Engineer: The target is an AHH domain-containing protein from Rummeliibacillus.

Target sequence: MAKVESKSGGKPLQKHHYATNKSKTYTHQLENVTKKYGLELDDTWNKELLPHQGRHPNAYHEYVLDRINEYDAIARGNKEIFLELFEGLKSEVRENPDMLYKEYWLKKK

Starting nanobody: QLQLVESGGGLVQAGGSMRLSCAASRNIDLFVVGWHRQAPGKQRELVAKILYDVTKYADSVKGRFTISRDNTKNTVYLQMNSLKVEDTAVYYCAAREVLGISPYWGQGTQVTVSS

Backbone model:
Amino acid sequence: MAKVESKSGGKPLQKHHYATNKSKTYTHQLENVTKKYGLELDDTWNKELLPHQGRHPNAYHEYVLDRINEYDAIARGNKEIFLELFEGLKSEVRENPDMLYKEYWLKKK
Amino acid sequence: QLQLVESGGGLVQAGGSMRLSCAASRNIDLFVVGWHRQAPGKQRELVAKILYDVTKYADSVKGRFTISRDNTKNTVYLQMNSLKVEDTAVYYCAAREVLGISPYWGQGTQVTVSS
């Protein structure tokens, strides 16, 4: 089980919360932003079936938080603008699923 | 596509002040613009960044450095006060489109703080 990860298309399709709702460290910080837009982390805007498995590293969660703060600075309370920007983050993760795992973040450059 | 030119570096005594400038070749309103630094033998680290009026600073420089921008000049500044020998590094300007992955980098400017 632990060794079956190298094939990105071989992992099970499971719901992924792009902005985590299960982190004691990050969830409240994410919610401080998303509540301004009337967005709940467990709603469809933040979830997608992706080939992934296991918990994701703190570096990933920090990246998402950093991006959400940037989107908030642009959207300034406009939900449609915020969601449009957030779709960019979702596309980045879909195109780079290794971002969900520790090894990606341990690489320099 | 986007060119960044740093200026303002040089030699300064500990406790002194210096201002770095990063001039962009075009409008940078939708870019996250920031300063990174790399001391000899160390990894490059974020110093400060700005998007509109939202700023972020490394803990090691909070209260001493201020990032700002002048939209009429497509220029971002780093005001460095109370400089320490530990601030000695090559300082690089970086700009990344908000939805982009890879930043554009300047060539760097040396800041040397002598005791």

Analyst: Every structure and every rise or fall in binding here is a computed prediction, unconfirmed by measurement.

Engineer: Numbering each chain sequentially, round one makes the binder edits Val98Trp and Ile101Tyr in CDR3. Val98 rests against target Tyr71 and Ile74, and Ile101 against target Glu92. What happens?

Analyst: The modelled interaction gets much weaker, and no reliable pose emerges. The aromatic rings may be too bulky, though either edit could be responsible.

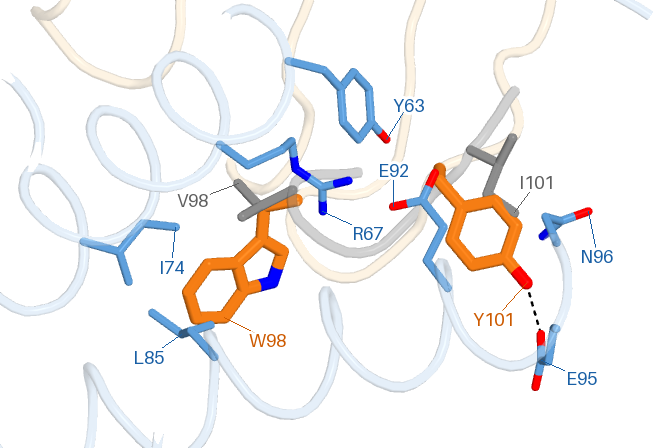
Val98Trp and Ile101Tyr near target Arg67, Ile74, Leu85 and Glu92, with old side chains gray, new ones orange and target residues blue. Each close-up shows one of several predicted models, with close polar atoms joined by dashes; only those that persist from model to model count as bonds in the text.

Engineer: Round two tries Arg96Asn and Ile101Leu on the starting design. In CDR3, Arg96 forms a salt bridge with target Glu70 but lies near the like-charged target Arg67; Ile101 touches target Glu92.

Analyst: Computed binding drops sharply, leaving the binder's placement uncertain. Losing the salt bridge is a plausible cause, but it isn't tested alone.

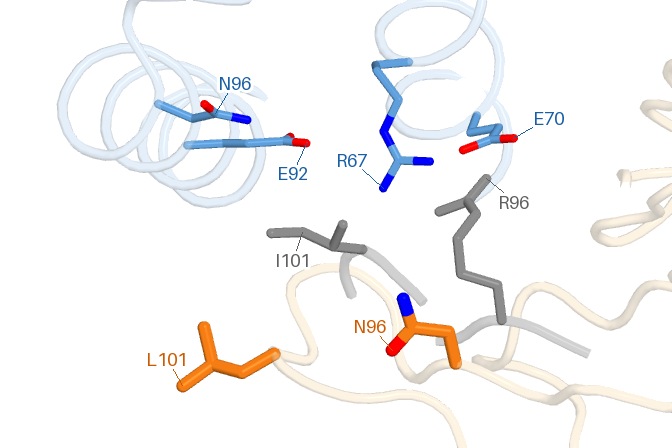
Arg96Asn and Ile101Leu with target Arg67, Glu70 and Glu92.

Engineer: What about Leu99Asp in round three? This CDR3 leucine leans on target Leu85.

Analyst: It is predicted to be neutral, so the starting design remains our template. Aspartate finds no lasting contact, suggesting that the leucine's packing contributes little.

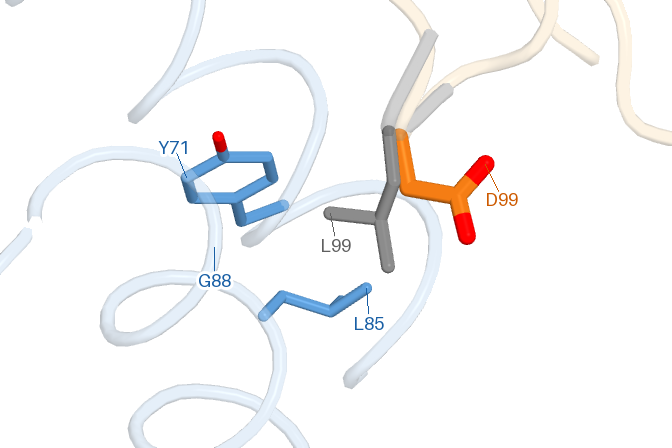
Leu99Asp beside target Tyr71, Leu85 and Gly88.

Engineer: Round four makes Leu99Asn, changing that same neighbour of target Leu85.

Analyst: The modelled interaction gets stronger, and this becomes the template. Asn99 hydrogen-bonds to target Arg67, Tyr71 and the Leu85 backbone, and fits against Tyr71 and Gly88. Its amide both donates and accepts hydrogen bonds, which probably suits this site better than aspartate's carboxylate. Elsewhere, binder Lys56 gains a salt bridge to target Glu62, while binder Ile101 leaves target Glu92.

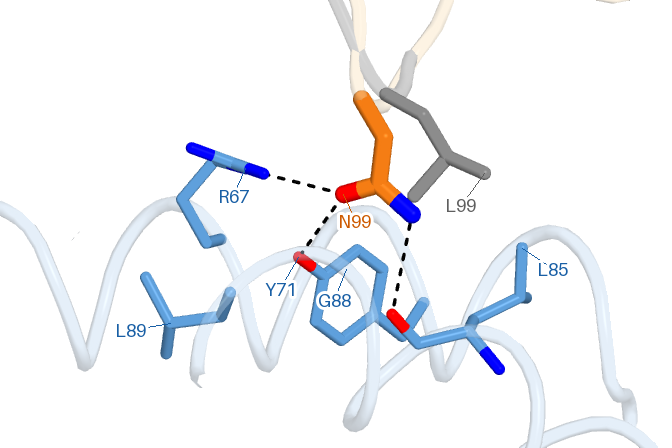
Leu99Asn among target Arg67, Tyr71, Leu85 and Gly88.

Engineer: Round five combines Val32Lys and Asn99Glu. Val32, in CDR1, sits against target Glu70, and Asn99 holds those hydrogen bonds.

Analyst: The pair is far inferior by the score and yields no trustworthy pose. Glutamate lacks the amide's donor, and lysine may crowd the valine's space; either could matter.

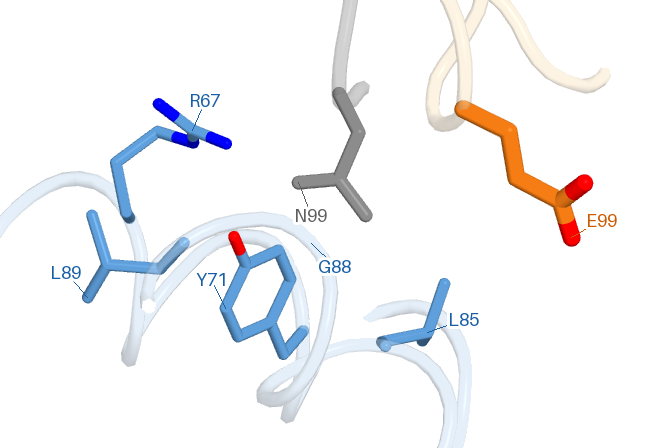
Asn99Glu laid onto the earlier design's pose, near target Arg67, Tyr71 and Leu85.

Engineer: Round six has Val32Arg and Lys56Tyr. The valine touches target Glu70, and the CDR2 lysine pairs with target Glu62 and Asp66.

Analyst: Together they are predicted to be strongly deleterious. The complex is too uncertain to read contacts from. Arginine may be too large despite the nearby acid, but its effect isn't isolated.

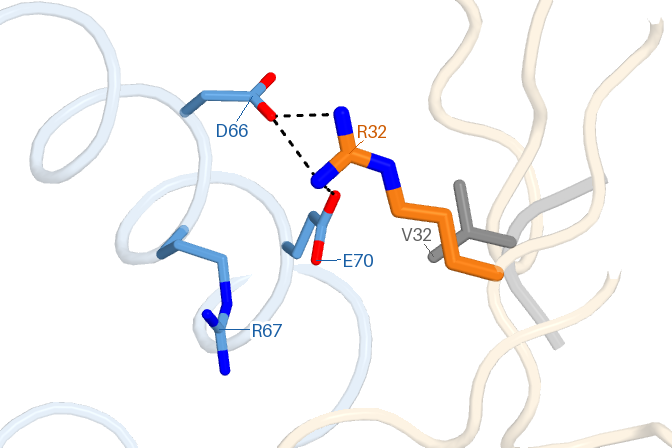
Val32Arg near target Asp66, Arg67 and Glu70.

Engineer: And Val54Thr with Asn99Phe in round seven? Val54, in CDR2, contacts target Ala73, while Asn99 bonds to target Arg67, Tyr71 and Leu85.

Analyst: Computed binding goes down. Thr54 only grazes target Ala73, and Phe99 simply lies against target Leu85, although binder Ile101 regains target Glu92. The missing hydrogen bonds likely contribute.

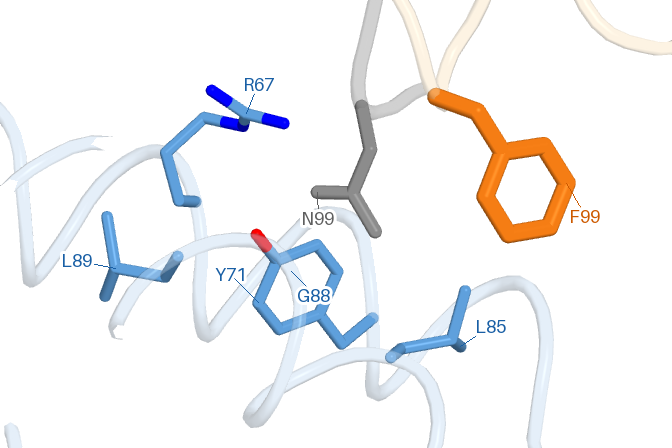
Asn99Phe with target Arg67, Tyr71 and Leu85.

Engineer: Round eight pairs Asn99Phe with Asp53Gly. The asparagine has those same bonds, and Asp53 in CDR2 forms a salt bridge with target Arg76.

Analyst: The modelled interaction becomes far weaker, with no dependable pose. Glycine removes a charge and may loosen the loop, perhaps compounding the loss of asparagine.

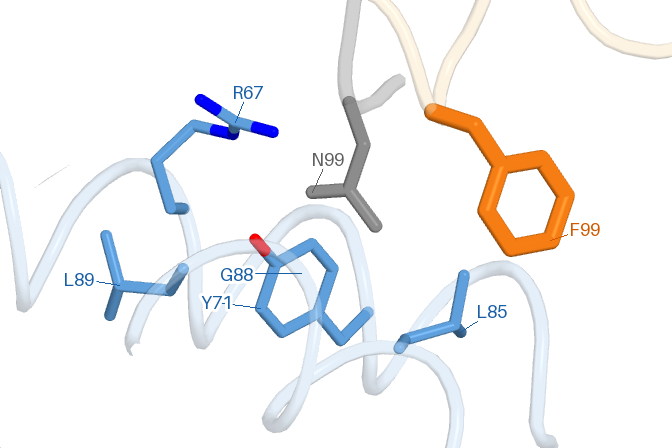
Asn99Phe amid target Arg67, Tyr71, Leu85 and Gly88.

Engineer: Round nine makes Tyr52Glu and Val54Tyr in CDR2. Both old residues touch target Ala73, and Tyr52 also reaches target Ile74.

Analyst: This design is superior by the score and takes over as the template. Glu52 keeps the contact with target Ala73, while Tyr54 hydrogen-bonds to target Asp66 and lies along Asn69 and Glu70. Tyrosine's reach along the helix may explain the gain, though the credit can't be divided.

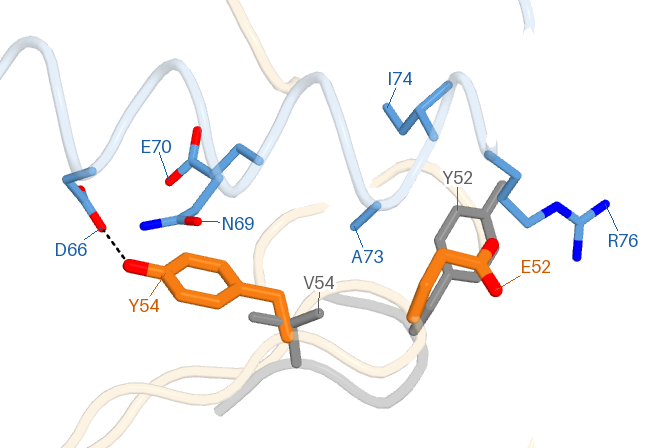
Tyr52Glu and Val54Tyr with target Asp66, Asn69, Glu70 and Ala73.

Engineer: Round ten is Lys56Asp alone, at the lysine bridging target Glu62 and Asp66.

Analyst: Computed binding falls steeply, and the binder can't be placed reliably. The two target acids probably repel the new carboxylate.

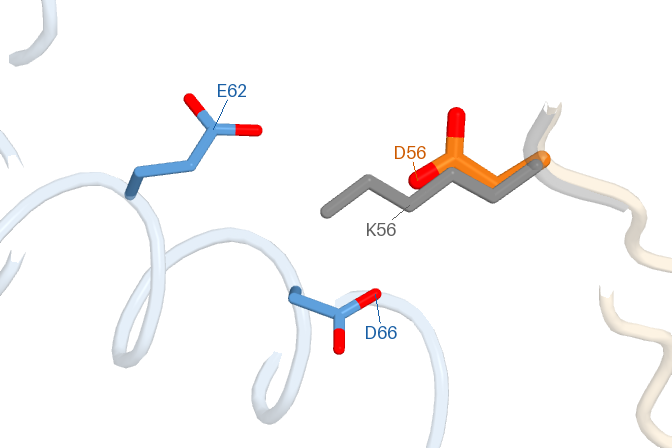
Lys56Asp laid onto the earlier design's pose, beside target Glu62 and Asp66.

Engineer: Round eleven brings Leu51Met and Tyr54His. Leu51, in CDR2, nestles against target Glu70, Ala73 and Ile74; Tyr54 spans target Asp66, Asn69 and Glu70.

Analyst: The combination is predicted to be highly deleterious. Met51 loses target Ala73, and His54 retains only target Asn69. The shorter ring plausibly can't reach target Asp66, though methionine may also cost something.

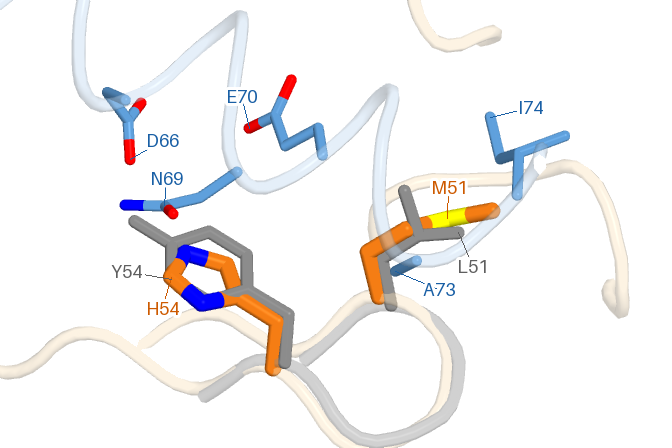
Leu51Met and Tyr54His near target Asp66, Asn69, Glu70, Ala73 and Ile74.

Engineer: Round twelve tries Leu51His by itself, at that contact with target Glu70, Ala73 and Ile74.

Analyst: It is far inferior by the score. Histidine touches only target Ile74, suggesting that a flat, polar ring fits poorly where an aliphatic chain sat.

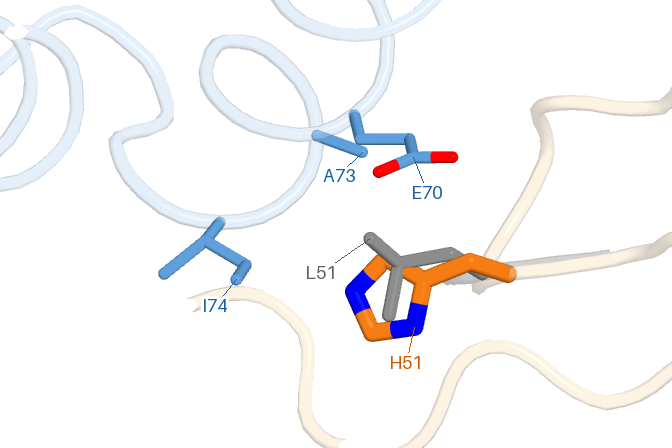
Leu51His against target Glu70, Ala73 and Ile74.

Engineer: Round thirteen combines Leu51Ile and Ile101Arg. Leu51 has those same neighbours, and Ile101 now has no consistent partner.

Analyst: Computed binding goes up, and both edits enter the template. Ile51 contacts target Glu70 and Ile74, while Arg101 lies against target Glu92 and forms a salt bridge with Glu95. Binder Val98 also gains contact with target Glu70. The new charge pair is a likely contributor, but neither edit is isolated.

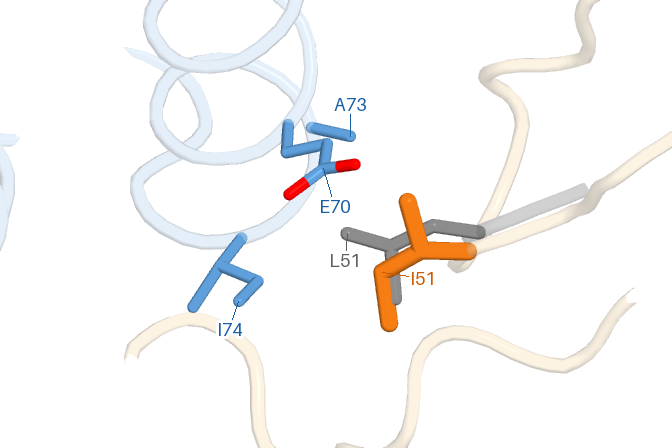
Leu51Ile beside target Glu70, Ala73 and Ile74.

Engineer: Round fourteen makes Glu52Gly and Lys56Tyr. In this template, Glu52 touches target Ala73 and pairs with Arg76, while Lys56 pairs with target Glu62.

Analyst: The modelled interaction is about unchanged, so the template stays. Gly52 just brushes target Ala73, and Tyr56 has no stable contact. Both salt bridges seem dispensable here, although packing shifts elsewhere may mask a cost.

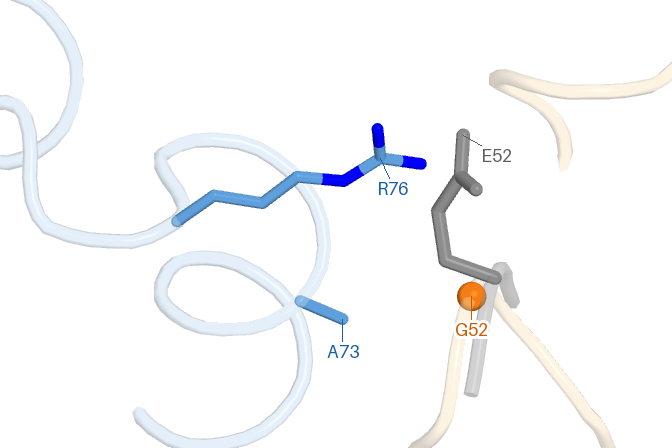
Glu52Gly near target Ala73 and Arg76.

Engineer: Round fifteen tries Val98Thr and Asn99Leu. Val98 touches target Glu70, Tyr71 and Ile74, and its backbone bonds to target Arg67. Asn99 bonds to target Arg67, Tyr71 and Leu85.

Analyst: The pair is predicted to be deleterious. Thr98 keeps target Tyr71 and Ile74, and Leu99 meets target Tyr71 and Leu85. Both positions lose their hydrogen bonds, which packing apparently can't replace.

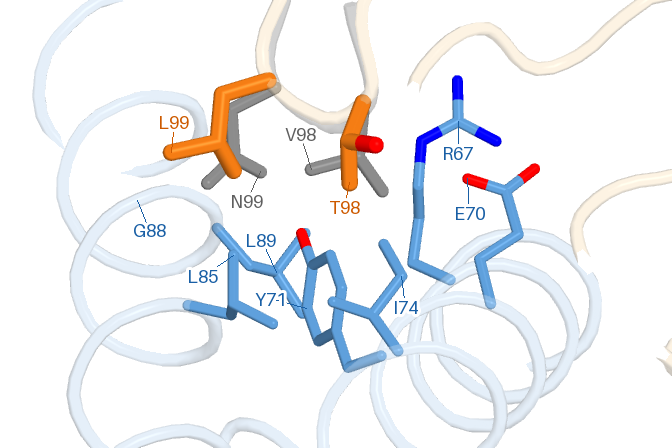
Val98Thr and Asn99Leu among target Arg67, Tyr71, Ile74 and Leu85.

Engineer: Round sixteen is Val32His, at the valine resting on target Glu70.

Analyst: Computed binding goes down a long way. Histidine scarcely reaches target Glu70, and binder Arg96 loses its salt bridge to that residue. The larger ring probably disturbs the arrangement around this acid.

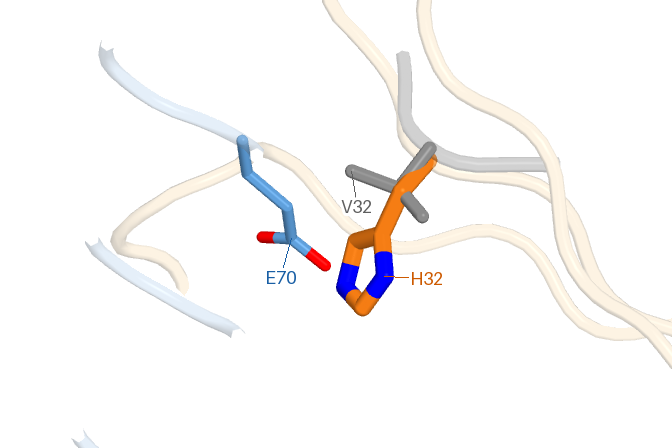
Val32His next to target Glu70.

Engineer: Which design is best overall?

Analyst: The one from round thirteen, carrying Leu51Ile, Tyr52Glu, Val54Tyr, Leu99Asn and Ile101Arg. It is far superior to the start by the score, and its interface is predicted with confidence.

Final sequence: QLQLVESGGGLVQAGGSMRLSCAASRNIDLFVVGWHRQAPGKQRELVAKIIEDYTKYADSVKGRFTISRDNTKNTVYLQMNSLKVEDTAVYYCAAREVNGRSPYWGQGTQVTVSS

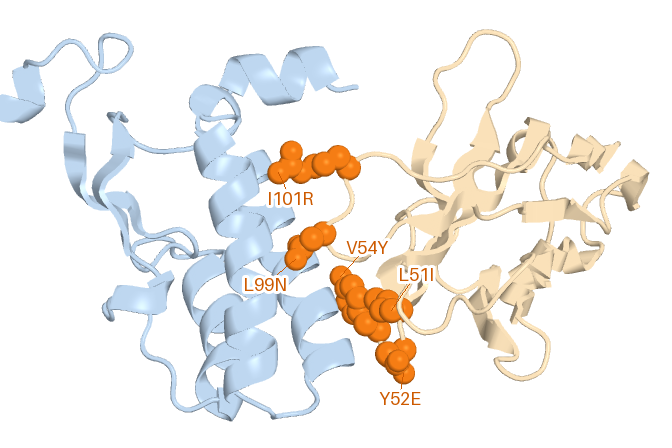
The whole final complex, target pale blue and binder pale orange, with side chains that differ from the start as orange spheres.

Engineer: What does this target want from a binder?

Analyst: The predictions favor surrounding target Glu70, on an acidic helical face, with positive charges at binder positions 49 and 96 and compact aliphatic side chains: valine at 32 and 98, and isoleucine or leucine at 51.

Around that core, they favor well-placed polar groups. Binder Tyr54 reaches target Asp66, binder Asn99 links target Arg67, Tyr71 and the Leu85 backbone, and binder Arg101 pairs with target Glu95. Binder positions 52 and 56 appear more forgiving.

The clearest things to avoid in the binder are histidine at 32 or 51 and aspartate at 56. With less certainty, since the edits come in pairs, the predictions also disfavor long basic residues at 32, tryptophan at 98, and giving up Arg96, Tyr54 or Asn99.